The starting design was a nanobody set against a DUF4265 domain-containing protein from Pseudovibrio. Its CDR3 ran along an acidic target strand and reached an aromatic patch, while CDR2 rested against a hydrophobic surface. All structures and effects on binding here were computed, and none has been tested experimentally.

Target sequence: MNKNSNLHKLVFPLDPHDWHGIESETVWVRSLGGNRYKLENTPFFACGVANGDELLANREKGQLVFDKVAKASGHSTYRIMVEETTQPDEFSKQWAKLEKLGCTCEDIDADPPLFSVDIPASVDIHVAYAILEEGEGLGIWAFEEGHCGHQI

Starting nanobody, numbered sequentially rather than by an antibody scheme: QVQLQESGGGLEQAGDSLRLSCAASGLTSSNINMGWFRQAPGKEREFVAYINTLLNSTYYTNSVKGRFTISRDNAKNTVYLQMNSLKPEDTAVYYCARVIRSAPVDLEEQYGYWGQGTQVTVSS

Predicted starting complex, target first:
């Protein structure tokens, strides 16, 4: 039996004039009762949220729509866009450094390849960030911050 | 347009091995992020395996762990499913699919492009 039967879709409204050109992003959440939901994805485009955040959301025309973060998880969200010339082994080697720290990612069907990166609250954000910068300096990827939920 | 074509299905005896292939065309990304699903007669289509070649990551449903291996030929846009120690309950039409968005990778809704399927039949 699929454990995902309690998942619901939630819509983040986006500005289509941003670089991505998209009006919204749909993610998976789990109901916590009332209008509260736990974010189960690491967003590709939505900013200011991270995996595991508790969100407030309301039904609008049959869609569950993001309102605000009710309780931060302490995770951070980054995005990696793989450079066109990057070889698969080159990417895998650099990504393995983040994976060994405990980071995870989600992939989307995109060209160039795009990954959303979750940095758990227990991971040293400065070490993870240095690995992201190293990958950029080596020409493996470009990256950006979606949200830093870590305490500095 | 992304097009996926499975091949390699057939009739096997329990305990035998079989390798399925999924040839992909029309991909715009260097990343191969694909899954295998199967559908037995009268049953819902179920997740089997997933691969992302850039992340070098794989995931399997419990009933096939240790028996099936998903892989990719780096020189081709082809994903393989090596099926060892076949059982009669592996009998199904096998589909490859291209993920739109991973996580969770085991939901059909996460996949936007599907092959036509290849039949695998395992006799006792």
């Amino acid at each position: 039996m699929n454990k995902n039967s309690n998942l619901h879709k939630l819509v983040f409204p986006l500005d289509p004039h941003d670089w991505h050109g998209i009006e919204s992003e749909t993610v998976w959440v789990r109901s916590l009762g009332g209008n509260r939901y736990k974010l189960e994805n690491t967003p590709f485009f939505a900013c200011g949220v991270a995996n595991g955040d508790e969100l407030l959301a309301n039904r609008e025309k049959g869609q569950l729509v993001f309102d605000k973060v009710a309780k931060a998880s302490g995770h951070s969200t980054y995005r990696i866009m793989v450079e066109e010339t990057t070889q698969p082994d080159e990417f895998s080697k650099q990504w393995a450094k983040l994976e060994k720290l405990g980071c995870t990612c989600e992939d989307i069907d995109a060209d160039p390849p795009l990954f959303s990166v979750d940095i758990p609250a227990s991971v040293d954000i400065h070490v993870a960030y240095a690995i992201l910068e190293e990958g950029e300096g080596l020409g493996i990827w470009a990256f950006e911050e979606g949200h830093c939920g870590h305490q500095i | 347009q992304v097009q996926l074509q499975e091949s390699g299905g057939g009739l096997e005896q329990a305990g035998d091995s079989l390798r399925l292939s999924c040839a992909a065309s029309g991909l715009t990304s260097s990343n191969i992020n694909m899954g295998w699903f199967r559908q037995a007669p009268g049953k819902e289509r179920e997740f089997v395996a997933y691969i992302n070649t850039l992340l070098n990551s794989t995931y399997y449903t419990n009933s096939v762990k240790g028996r099936f291996t998903i892989s990719r030929d780096n020189a081709k846009n082809t994903v393989y499913l090596q099926m060892n120690s076949l059982k009669p309950e592996d009998t199904a039409v096998y589909y490859c699919a291209r993920v739109i968005r991973s996580a969770p990778v085991d939901l059909e809704e996460q996949y936007g492009y599907w092959g036509q399927g290849t039949q695998v039949t395992v006799s006792s």

Binder Ser102 and Ile100 paired their backbones with target Asp107 and Asp109, while binder Asn33, Asn52 and Arg98 added polar contacts to these aspartates. Binder Leu54 and Leu55 shared target Phe91 and Phe115, and the later part of CDR3 gathered around target Trp28. Each round modified the parent sequence, meaning the best design up to then. All mutations were in the binder.

Round 1 combined p.Ser102Asn and p.Tyr113Asn. The serine had hydrogen-bonded to target Asp107 through both backbone and side chain, whereas the tyrosine only grazed target Asp109. The variant was predicted to bind far worse, and no reliable pose emerged. A longer side chain may have crowded the strand pairing, though the tyrosine's loss could also have mattered.

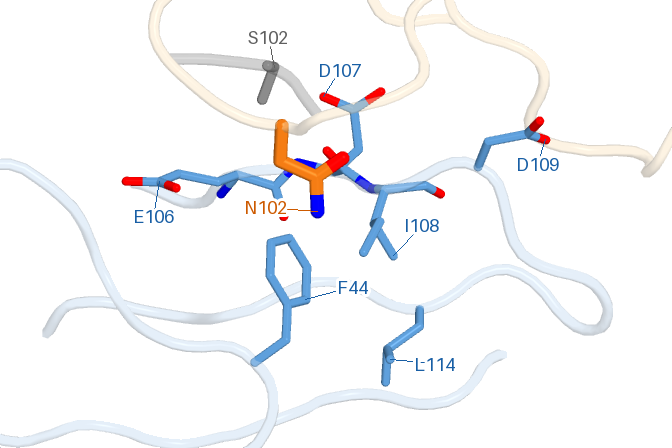
The p.Ser102Asn variant laid onto the parent's pose near target Asp107, with the old side chain gray, the new one orange and target residues blue. Throughout, dashed lines are the polar contacts of just the one model drawn; the description keeps to bonds found in a majority of the models.

In round 2, p.Tyr50Phe removed a hydroxyl from a residue brushing target Asp107, and p.Ile100Met changed the residue whose backbone paired with target Asp109. This was a far poorer predicted binder. The model could not place it with confidence, and the contacts did not explain why such conservative changes cost so much.

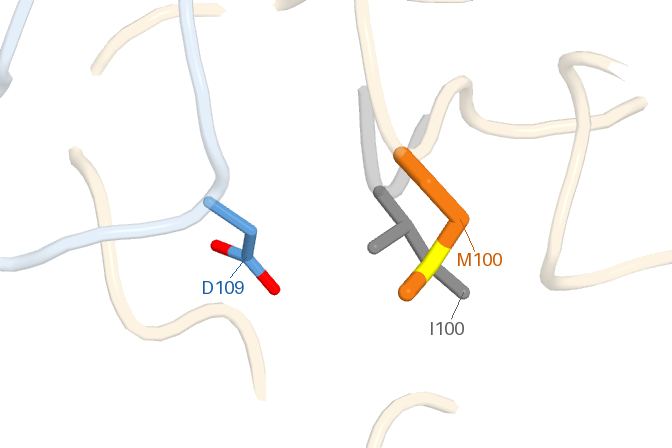
The p.Ile100Met mutation beside target Asp109.

Round 3 brought p.Asn31Leu, p.Val99Leu, p.Leu107Arg and p.Tyr113Ile. Asn31 had rested on target Pro113 and Leu107 on target Asn4 and Trp28, while the other two skimmed target Asp109. The result was far inferior by the score. Arg107 only brushed target Met1 and Leu7, Leu31 and Ile113 made no lasting contact, and three hydrogen bonds elsewhere disappeared, including one from Ser102 to target Asp107. Trading nonpolar cover on the tryptophan for a charge plausibly contributed.

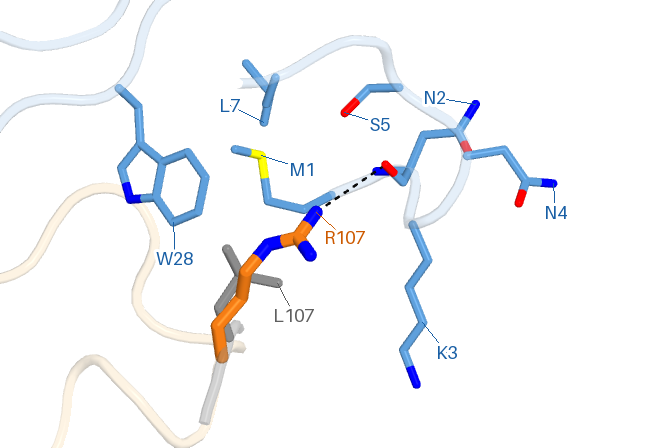
The p.Leu107Arg mutation near target Asn4, Leu7 and Trp28.

Round 4 paired p.Arg101Asn with p.Gln110Leu. The arginine had formed salt bridges with target Glu25 and Glu106, bonded to the backbones of Thr26 and Thr42, and lain against Asn41 and Phe44. The glutamine had hydrogen-bonded to target Trp28. Predicted binding was far worse, with no dependable pose. Removing both sets of polar contacts together may have been too much.

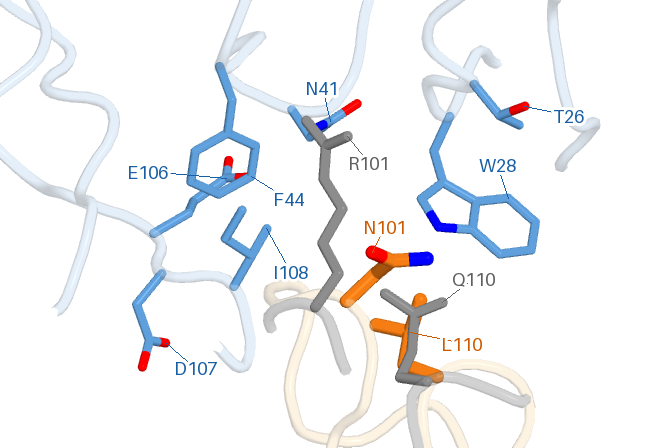
The p.Arg101Asn and p.Gln110Leu mutations with target Trp28, Phe44 and Glu106.

Round 5 introduced p.Asn33Trp and p.Asn52Arg, replacing two hydrogen-bond partners of target Asp107. The variant came out as a far poorer predicted binder and lacked a credible pose. Although arginine complements aspartate in charge, two bulky residues probably overfilled this closely surrounded site.

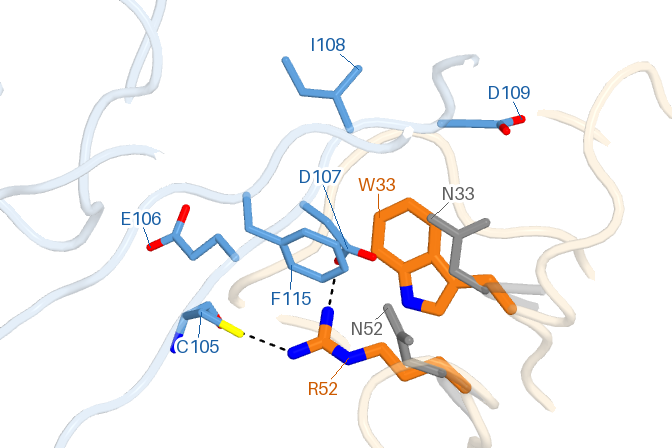
The p.Asn52Arg and p.Asn33Trp mutations around target Asp107.

Round 6 tried p.Asn56Gln, at a residue just touching target Ser92, and p.Arg101Lys, at the arginine bridging target Glu25 and Glu106. By the score it was far inferior, and its placement was uncertain. Lysine kept the charge but lacked arginine's flat, multiply bonding head, so charge alone may not have sufficed, though neither mutation was isolated.

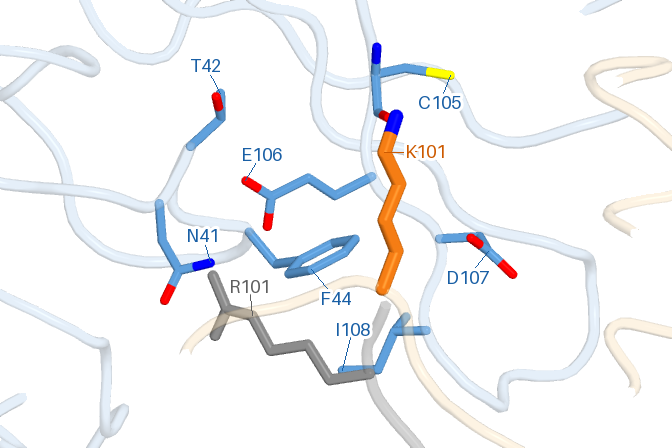
The p.Arg101Lys variant laid onto the parent's pose near target Thr42, Phe44 and Glu106.

Round 7 repeated p.Tyr50Phe and p.Arg101Lys alongside p.Ser29Asp and p.Asn56Tyr. Ser29 had lightly touched target Ala110, Asp111 and Pro113, and the others met the target as before. It was predicted to bind far worse, again without a trustworthy pose. Both repeated mutations had already appeared in poor variants, and the new aspartate might have been repelled by target Asp111.

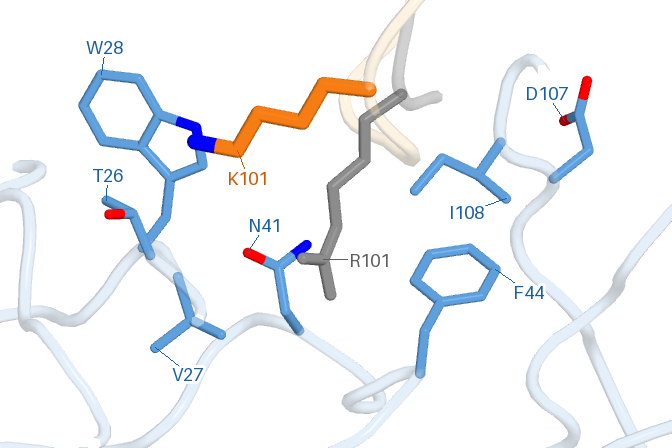
The p.Arg101Lys variant overlaid on the parent's pose near target Thr26, Asn41 and Phe44.

Round 8 made p.Ile100Leu, at the backbone partner of target Asp109, and p.Pro104Phe, at a proline lying on target Trp28. This was a better predicted binder and became the parent sequence. Leu100 kept the backbone bond, while Phe104 reached target Leu7 and Glu40 as well as Trp28. The broader aromatic contact likely helped, outweighing lost backbone bonds from binder Leu54 and Ala103.

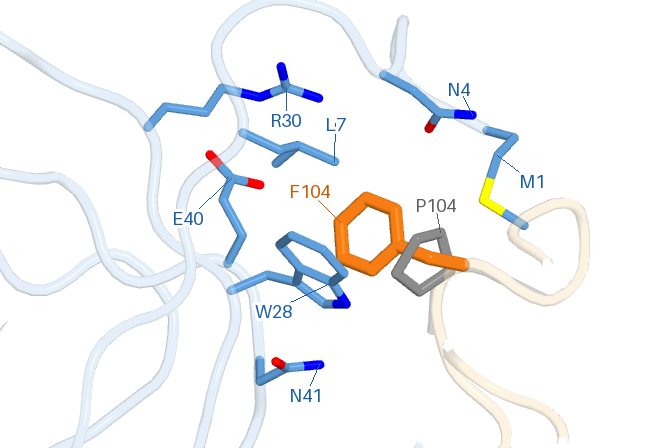
The p.Pro104Phe mutation among target Leu7, Trp28 and Glu40.

In round 9 came p.Thr28His and p.Asn56Asp. The threonine had grazed target Asp109 and Asp111, and the asparagine now had no consistent contact. Predicted binding was essentially unchanged, so the parent sequence stayed. His28 brushed the same target loop and Asp56 brushed target Ser92, apparently too lightly to matter.

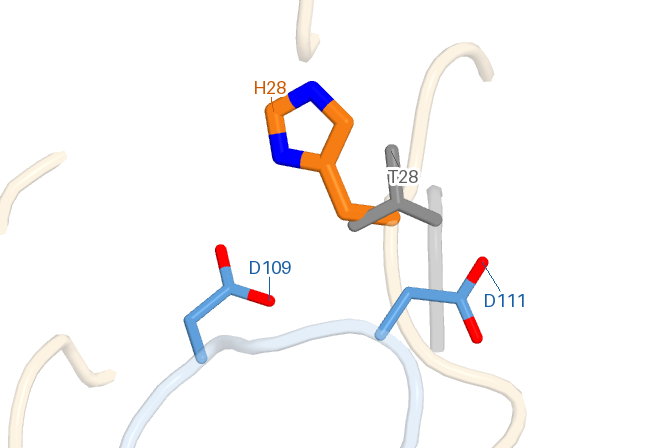
The p.Thr28His mutation near target Asp109 and Asp111.

Round 10 combined p.Leu54Trp with the reversion p.Leu100Ile. Leu54 had sat against target Pro88, Phe91, Pro113 and Phe115, and Leu100 had paired with target Asp109. The variant was about level by the score and was not kept. Trp54 additionally reached target Val82, Thr86 and Gln87, and Ile100 preserved the pairing. The patch evidently had room for a large ring, but more contact brought no net gain.

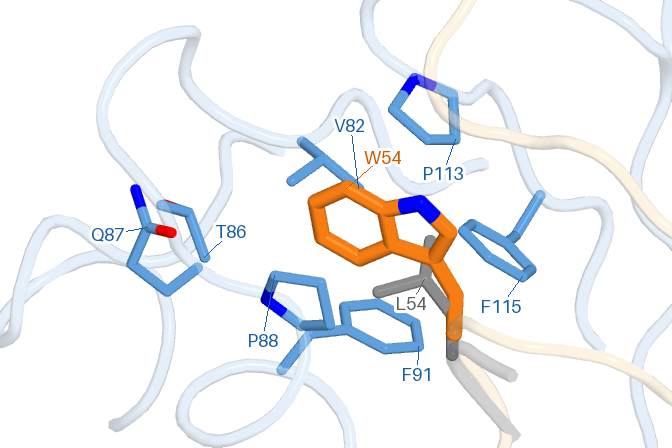
The p.Leu54Trp mutation among target Val82, Pro88, Phe91 and Phe115.

Round 11 tested p.Leu100Ile again, opposite target Asp109, with p.Gln110Asn, which shortened a hydrogen-bond partner of target Trp28. It was predicted to bind about as well as the parent sequence, which remained. Asn110 hardly reached the tryptophan, and binder Arg101 lost several contacts, including its salt bridge to target Glu106. Those interactions therefore seemed dispensable here. Two neutral variants carrying Ile100 also pointed toward Phe104 as the source of the earlier gain.

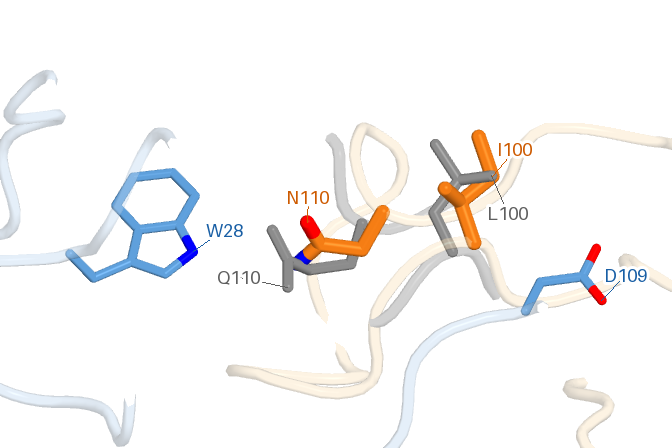
The p.Leu100Ile and p.Gln110Asn mutations with target Asp109 and Trp28.

Round 12 applied p.Leu100Phe and p.Tyr113Met to residues that respectively paired with and skimmed target Asp109. The outcome was a poorer predicted binder. Phe100 retained the backbone bond and Met113 made no stable contact, which explained little. Every variant replacing Tyr113 had fared worse, hinting that it supported CDR3, but it was never changed alone.

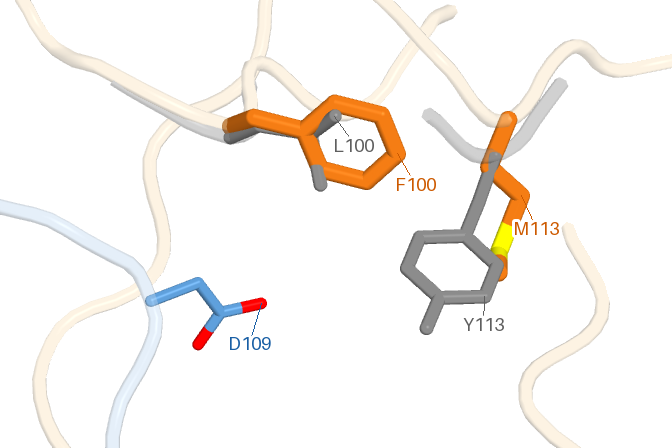
The p.Leu100Phe and p.Tyr113Met mutations near target Asp109.

Round 13 joined p.Asn33Tyr, at a hydrogen-bond partner of target Asp107, to p.Tyr59Phe, at a residue without regular target contact. This proved inferior by the score. Tyr33 still bonded to Asp107 and Phe59 met target Met1, but the parent's hydrogen bonds from binder Ser29 to target Ala110 and binder Asn31 to Asp107 vanished. The larger residue may have displaced CDR1.

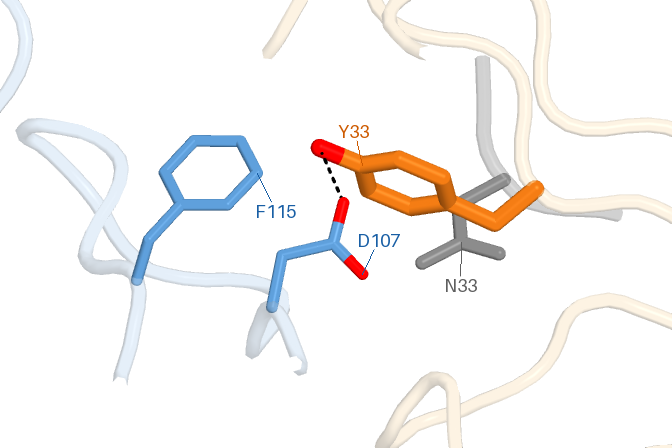
The p.Asn33Tyr mutation near target Asp107 and Phe115.

Round 14 made p.Thr28His, p.Leu54Met, p.Ser57Lys and p.Arg101Asn. Thr28 had grazed the target's acidic loop, Leu54 had occupied the hydrophobic patch, Ser57 had lacked a steady partner, and Arg101 had held its salt bridges. The combination was predicted to bind better and became the parent sequence. His28 hydrogen-bonded to target Asp109, Met54 added target Val82 while leaving Pro113, and Lys57 formed a salt bridge with target Glu99. Asn101 simply lay against target Phe44 and Ile108. The new contacts may have offset the arginine's loss, which was tolerable in this background, but no single mutation could be credited.

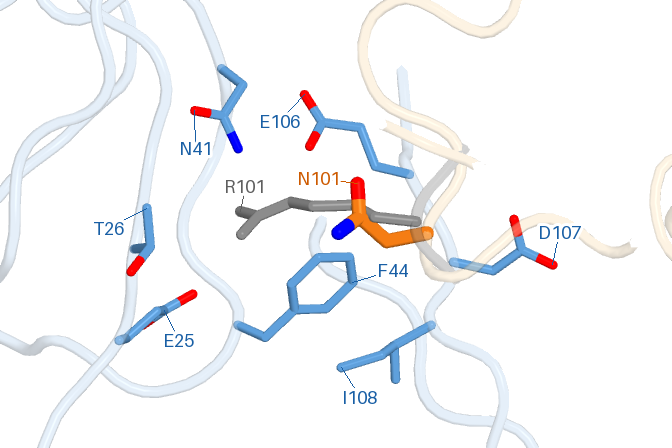
The p.Arg101Asn mutation among target Glu25, Phe44, Glu106 and Ile108.

Round 15 paired p.Val99Ile, at a residue skimming target Asp109, with p.Gln110Met, at one that bonded to and lay against target Trp28. Superior by the score, this variant was carried forward. Ile99 remained marginal, while Met110 kept the packing without the hydrogen bond. A flexible, sulfur-containing side chain could suit the indole ring, although the isoleucine might also have contributed.

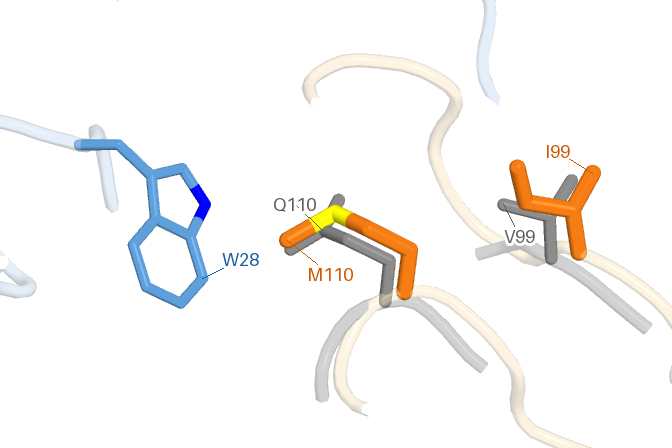
The p.Gln110Met and p.Val99Ile mutations, with target Trp28.

That design was the best overall, a far better predicted binder than the start, with a confidently modeled interface. It carried p.Thr28His, p.Leu54Met, p.Ser57Lys, p.Val99Ile, p.Ile100Leu, p.Arg101Asn, p.Pro104Phe and p.Gln110Met.

Final sequence: QVQLQESGGGLEQAGDSLRLSCAASGLHSSNINMGWFRQAPGKEREFVAYINTMLNKTYYTNSVKGRFTISRDNAKNTVYLQMNSLKPEDTAVYYCARILNSAFVDLEEMYGYWGQGTQVTVSS

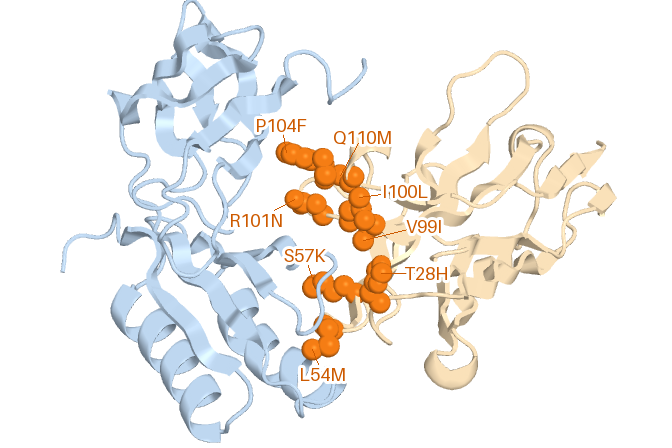
The whole final complex, with the target pale blue, the binder pale orange and side chains that differ from the start as orange spheres.

For this target, the predictions favored preserving the backbone pairing with Asp107 and Asp109, using small Ser102 and aliphatic leucine or isoleucine at binder position 100, supported by Asn52 and Arg98. They favored nonpolar side chains at binder positions 54 and 55 against target Phe91, Trp95 and Phe115, and aromatic Phe104 with Met110 around target Trp28. Lys57 supplied a matching charge for target Glu99. They disfavored variants with bulky residues at binder positions 33 and 52, lysine at 101 or arginine at 107, and those replacing Tyr50, Ser102 or Tyr113, although each of these changes was seen only in combination with others.